Our target is a bacterial DUF2087 domain-containing protein, possibly just one domain of it: MSKTPKIEYYLKDGKIETFPSKRKKIIIVLEYLITKFEMNKKYAEKEINEILNNNHLFDNPLLLRRELIDNKYLSRTSDGKAYWRI

Our starting design is a 94-residue minibinder: DELVERLLRLIPEPVTASSLLEMKAIIKRLSRERIVEVLKRALRKVKGNEKLEKRYFDKIAFIIEKAGGDEVLAEVEGAMSPAQRERLLRRLRA

The predicted pose of the binder on its target:
Amino acid sequence: MSKTPKIEYYLKDGKIETFPSKRKKIIIVLEYLITKFEMNKKYAEKEINEILNNNHLFDNPLLLRRELIDNKYLSRTSDGKAYWRI
Amino acid sequence: DELVERLLRLIPEPVTASSLLEMKAIIKRLSRERIVEVLKRALRKVKGNEKLEKRYFDKIAFIIEKAGGDEVLAEVEGAMSPAQRERLLRRLRA
């Protein structure tokens, strides 16, 4: 139903095709993306980027990683050597 | 030229696969000097306007990353206030 915000609106073939500009819609996309990461696991930046690149269509892992960190879905060390799901 | 103006028009557009892939294709065809020109024009346009900056900076960061990273950033730093530079760096270093 078009009334509920739905992740499928932002996907093509299971991958993010559109990144929205409004916060409520951004959260829908980030909630989908965080499911691709395991709890209790440390990731290098390259591993984060590989997971993101497998799940979106516009070669901008930097944007997605920043949004996941800024919205408290991921955390990282200050030097960027380790990332983890919150 | 046409590619410079097209890249400029894409910066405030929504983030979609088609728009970012088109931007990548244009970046590959432009010299670094022309990419720096685009970035300086975009940064000048948003100077003093935080709403417009928010609309622009994700794409500006994308262009910087795809065109050469720190070398390109250094060439455009003078077009930003110190506060804008810090906000842009945060996007580039997440």
């Amino acid at each position: 139903m078009s009334k509920t915000p739905k992740i499928e609106y932002y996907l093509k073939d299971g991958k993010i095709e559109t990144f929205p500009s409004k916060r409520k819609k951004i959260i829908i996309v980030l909630e989908y993306l965080i499911t691709k990461f395991e709890m209790n696991k440390k990731y290098a930046e390259k591993e984060i980027n590989e997971i993101l690149n497998n799940n979106h269509l516009f070669d901008n892992p930097l944007l997605l990683r920043r949004e996941l960190i800024d919205n408290k879905y991921l955390s990282r060390t200050s030097d960027g050597k380790a990332y983890w799901r919150i | 030229d046409e590619l410079v103006e097209r890249l400029l028009r894409l910066i405030p557009e929504p983030v979609t696969a088609s728009s970012l892939l088109e931007m990548k294709a244009i970046i590959k065809r432009l010299s670094r000097e022309r990419i720096v020109e685009v970035l300086k024009r975009a940064l000048r346009k948003v100077k003093g306007n935080e709403k417009l900056e928010k609309r622009y900076f994700d794409k500006i960061a994308f262009i910087i990353e795809k065109a050469g990273g720190d070398e390109v950033l250094a060439e455009v730093e003078g077009a930003m206030s110190p506060a804008q530079r810090e906000r842009l760096l945060r996007r580039l270093r997440a």

The site combines target loops, carrying Glu17 to Phe19 and Leu57 to Asn60, with a helix carrying Leu62, Leu63, Arg66 and Glu67. The binder's Val15 and Ala17 form backbone-to-backbone hydrogen bonds with target Phe19 and Glu17, while its helices 2, 4 and 6 supply most other contacts. All the structures and binding effects here are inferred by computation, not observed.

We begin with E65Y, in binder helix 4, where the glutamate rests against target Leu62. In this variant, predicted recognition of the target is poorer. The tyrosine reaches both Pro61 and Leu62 of the target, but binder Lys66 loses its hydrogen bond to the backbone of target Asp59. The ring may be displacing a useful neighbour.

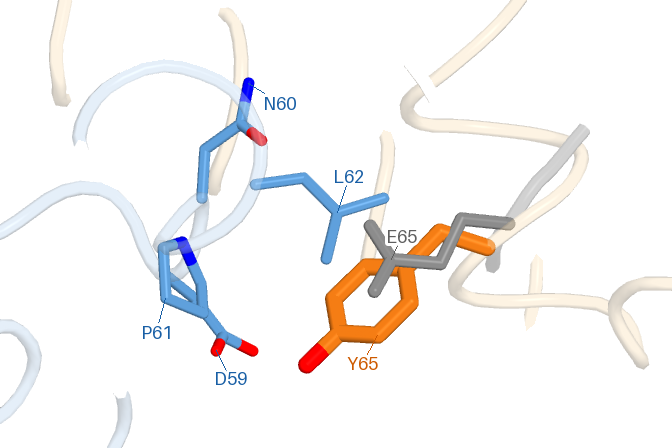
E65Y, with the old side chain gray, the new one orange, and target Asp59, Asn60, Pro61 and Leu62 blue. Throughout, dashed lines are the polar contacts of just the one model drawn; the description keeps to bonds found in a majority of the models.

Next is R90Y, in helix 6, where the arginine only grazes target Arg66. The mutation appears to have essentially no effect on modelled binding. The tyrosine lies against target Arg66 and Asp70 and hydrogen-bonds to the latter, but these contacts bring no clear benefit, so we keep the arginine.

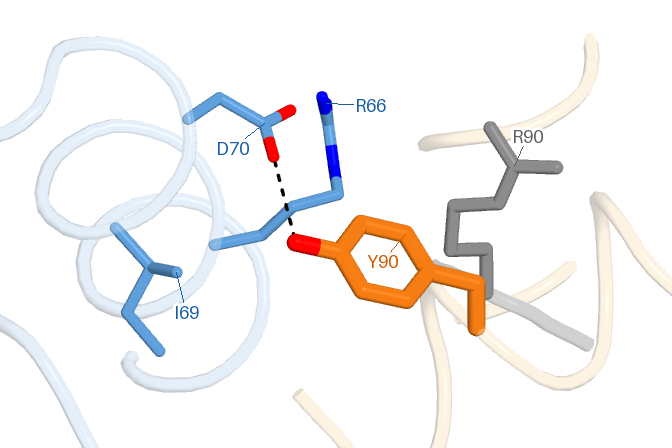
R90Y beside target Arg66, Ile69 and Asp70.

Now take A17L, K66L and R93F together. Binder Ala17 bonds to target Glu17 and touches Leu57, Lys66 forms a salt bridge with target Asp59, and the Arg93 backbone bonds to target Arg76. With these mutations, the binder is expected to hold the target far more loosely. No reliable pose emerges, and this design cannot tell us which change is responsible.

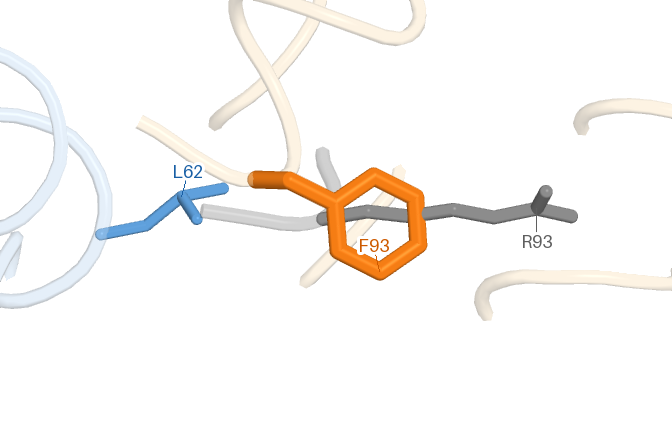
R93F near target Leu62, with the variant laid onto the earlier design's pose.

What about A17H alone, replacing that helix 2 alanine beside target Glu17 and Leu57? In this variant, computed recognition is far poorer. The binder's placement becomes uncertain, possibly because a ring cannot fit where the two backbones meet.

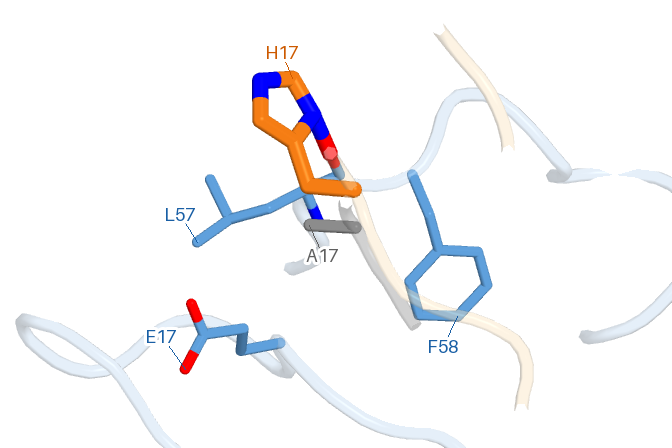
A17H with target Glu17, Leu57 and Phe58.

A17K puts a flexible, charged side chain in the same spot. It appears to impair predicted binding severely, again without a dependable pose. Leucine, histidine and lysine differ chemically but are all larger than alanine, which suggests a shortage of room.

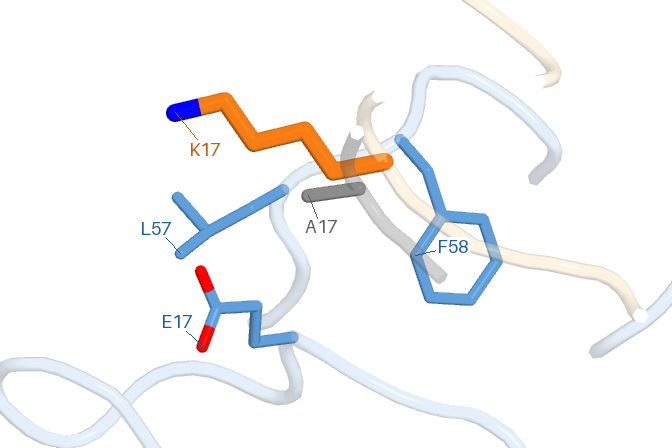
A17K with target Glu17, Leu57 and Phe58.

D58N removes a charge from helix 4, where the aspartate touches target Leu63, pairs with Arg66 and sits near the like-charged Glu67. Once it is made, the binder is predicted to bind more loosely. There is no trustworthy pose to inspect, but since the two side chains are similar in shape, the charge probably matters.

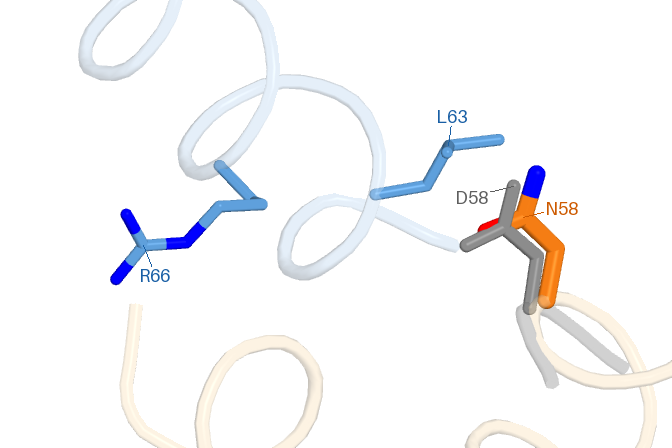
D58N facing target Leu63 and Arg66.

Still working from the starting design, we come to L92F, where a helix 6 leucine just brushes target Leu62. In this variant, predicted recognition is better, and it becomes the running best. The phenylalanine settles against Leu62, plausibly covering more of that hydrophobic side chain. Elsewhere, binder Lys54 gains a salt bridge to target Glu67 and the Arg90 backbone bonds to target Arg66, while binder Asp58 loses its bridge to Arg66.

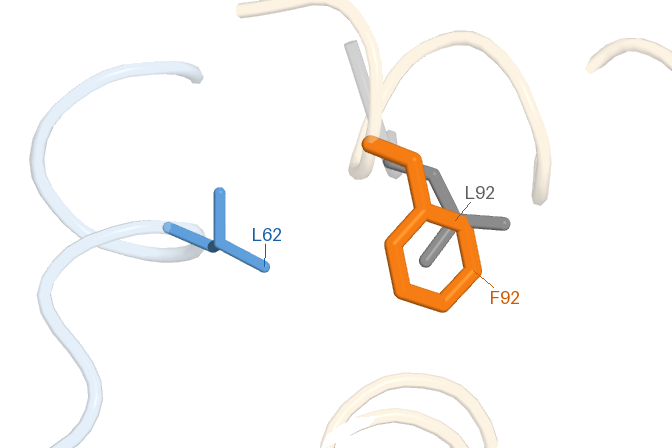
L92F next to target Leu62.

On that background, E65D shortens the acid lying against target Leu62. It appears to improve computed binding, and we carry it forward. The aspartate still touches Leu62, while binder Arg91 eases away from target Arg66. The contacts don't explain the gain, though the earlier tyrosine result is consistent with a preference for something compact.

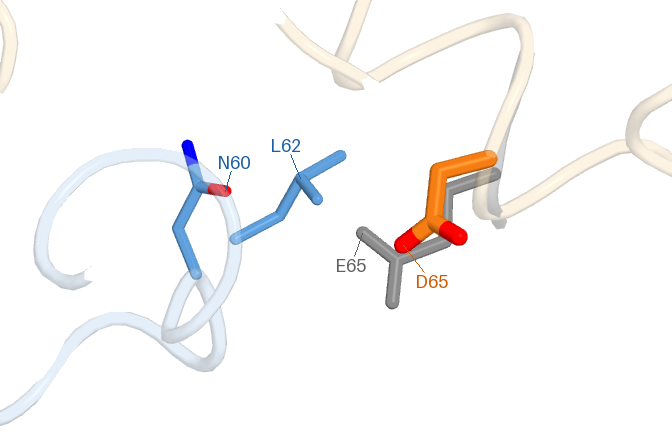
E65D beside target Asn60 and Leu62.

D58G strips away a side chain that now touches target Leu63 and lies near Glu67. With glycine in place, the binder is expected to bind far more loosely, and it cannot be placed with confidence. The Arg66 salt bridge is already absent from the running best, so lost packing or a destabilized helix may contribute, alongside the missing charge.

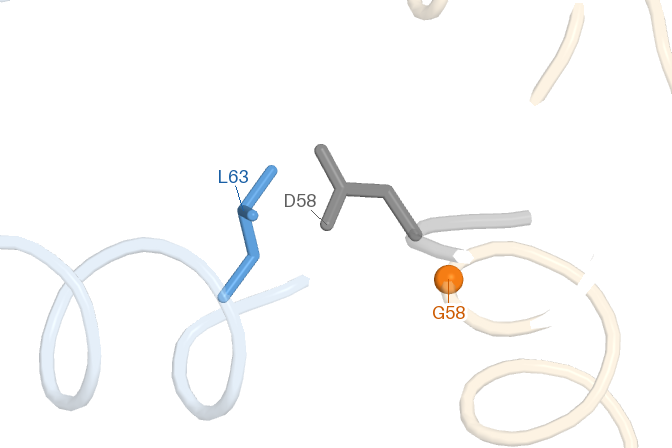
D58G opposite target Leu63.

A turn along helix 4, F62N replaces a ring that leans on target Asn60. In this variant, modelled recognition is far poorer, with no well-defined pose. A small polar amide presumably cannot fill the space the ring occupies.

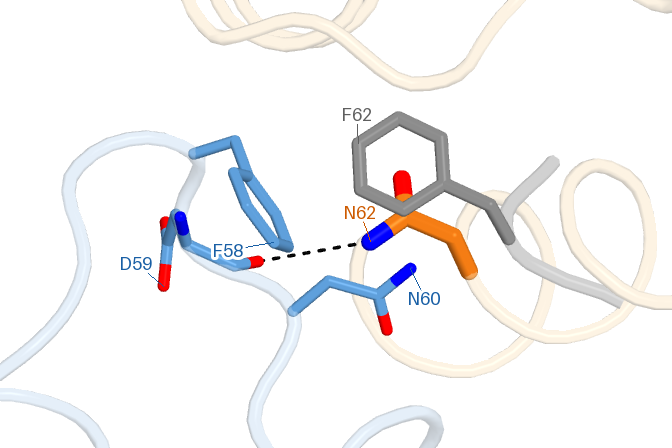
F62N near target Phe58, Asp59 and Asn60.

T16S trims a methyl group from a binder loop residue touching target Thr18. It appears to leave predicted binding about the same. Serine keeps the contact, suggesting the methyl is dispensable; binder Val15 gains contact with target Leu63, while Ala17 loses its packing against target Glu17. The running best keeps threonine.

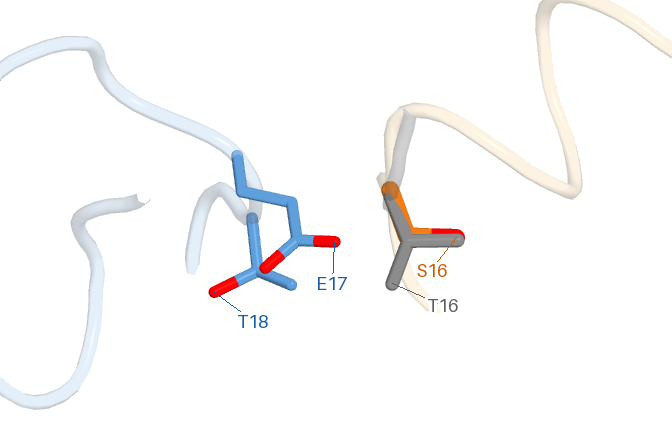
T16S alongside target Glu17 and Thr18.

R90E reverses a charge. In the running best, binder Arg90 forms a salt bridge with target Asp70 and a backbone hydrogen bond to the like-charged Arg66. After the swap, the binder is predicted to bind far more loosely. The glutamate hardly reaches Arg66, and repulsion from Asp70 may shift the binder: its Lys54 loses target Ile26 and Glu67, and its Arg55 loses target Ser21, although its Asp58 regains the bridge to Arg66.

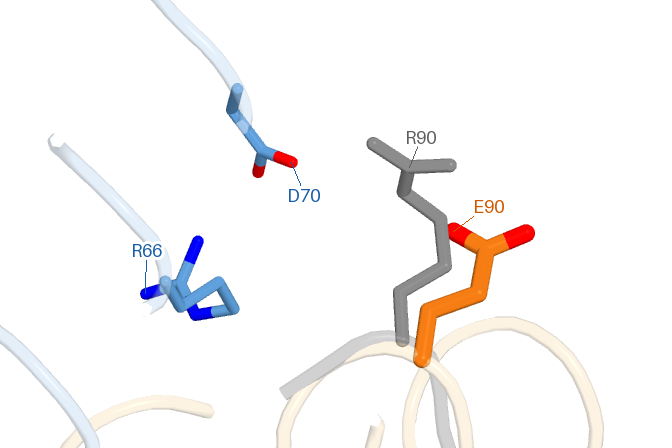
R90E with target Arg66 and Asp70.

The next design combines A17R, L21H and F62S. Binder Ala17 sits against target Glu17 and Leu57, Leu21 skims target Leu57 and Phe58, and Phe62 meets target Asn60. In this variant, computed recognition is far poorer, and no convincing pose is found. We cannot apportion blame, though enlarging position 17 and removing the ring at 62 both echo earlier losses.

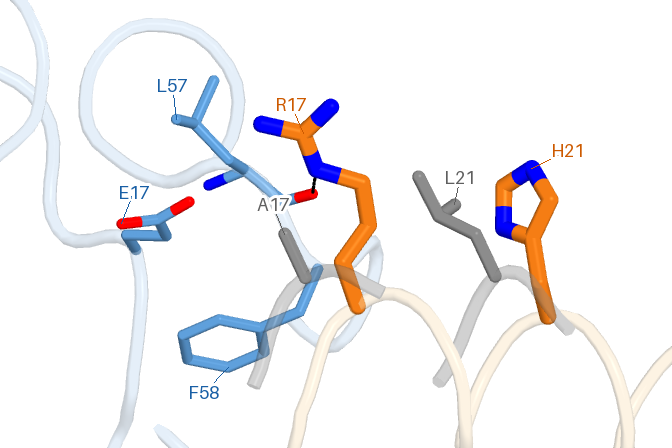
A17R and L21H near target Glu17, Leu57 and Phe58.

L20F enlarges a helix 2 leucine that contacts target Phe58 and Asn60. It appears to impair modelled binding. The phenylalanine keeps only the Phe58 contact, and a rigid ring may fit this loop less well than an aliphatic chain.

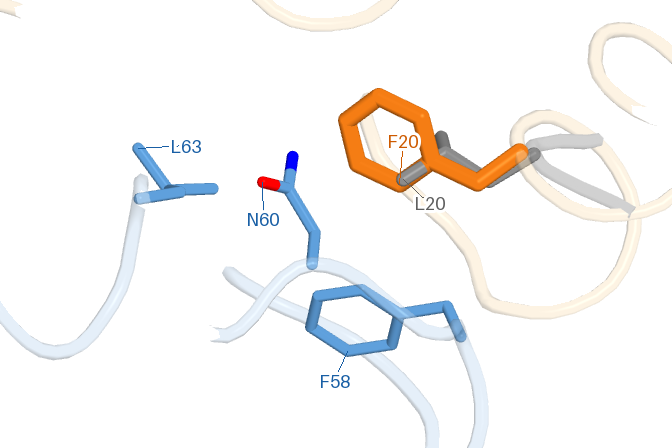
L20F among target Phe58, Asn60 and Leu63.

Now consider L20M, R55V and R91Y. Binder Leu20 contacts target Phe58 and Asn60, Arg55 in helix 4 hydrogen-bonds to target Ser21, and Arg91 in helix 6 scarcely meets target Leu62 and Arg66. With all three changed, the binder is predicted to bind more tightly, and this becomes the running best. Its Tyr91 lies against Leu62 and Arg66, Met20 keeps only Phe58, and Val55 makes no lasting contact. Binder Val15 also gains target Leu63, while Lys54 loses target Ile26. The tyrosine's packing is a plausible contributor, but no design isolates it.

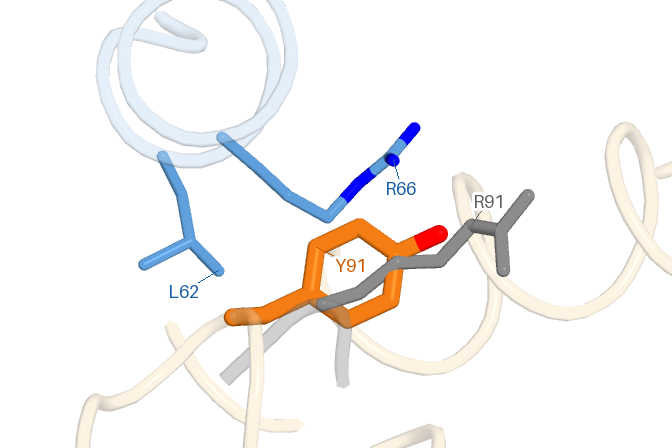
R91Y beside target Leu62 and Arg66.

L8E changes a helix 1 leucine that has no consistent contact with the target. In this variant, predicted recognition is poorer. The glutamate makes no such contact either, so the interface offers no explanation; perhaps the charge disturbs the binder's own fold.

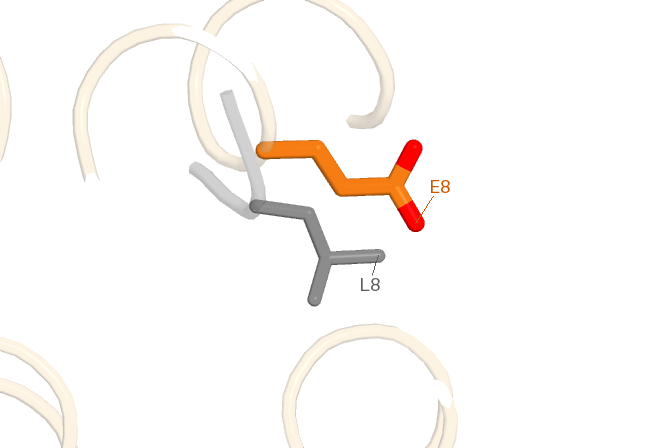
L8E, with no target residue close enough to be drawn.

The best design overall therefore carries L20M, R55V, E65D, R91Y and L92F. Its interface is confidently modelled, and its predicted binding is far better than at the start. Here is its sequence: DELVERLLRLIPEPVTASSMLEMKAIIKRLSRERIVEVLKRALRKVKGNEKLEKVYFDKIAFIIDKAGGDEVLAEVEGAMSPAQRERLLRYFRA

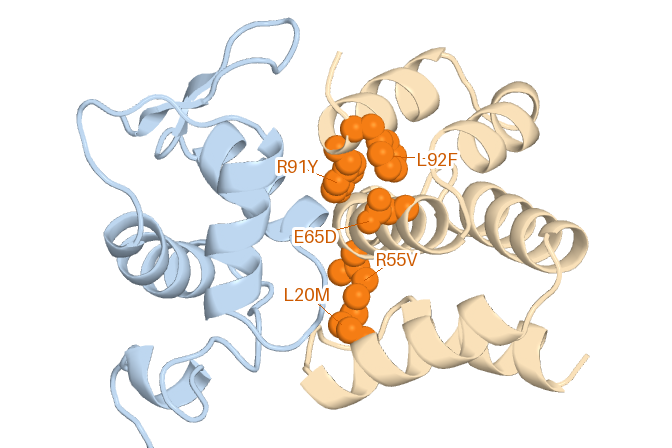
The whole final complex, with the target pale blue, the binder pale orange, and side chains that differ from the start as orange spheres.

So what does this target want? Along its loops, the predictions favor backbone pairing through binder Val15 and Ala17, with position 17 kept small. They favor an aliphatic side chain at 20 against target Phe58, the Phe62 ring against target Asn60, and they retain binder Lys24 and Lys66 around target Asp59.

Along the target's helix, they favor aromatic cover for Leu62, from binder Phe92 and possibly Tyr91. They prefer a short acid at binder position 65, and aspartate at 58, which in the final design touches target Leu63 and again pairs with Arg66, while binder Lys54 pairs with target Glu67. On the binder, they argue against bulk at 17, rings at 20 or 65, small polar residues at 62, asparagine or glycine at 58, and glutamate at 8 or 90.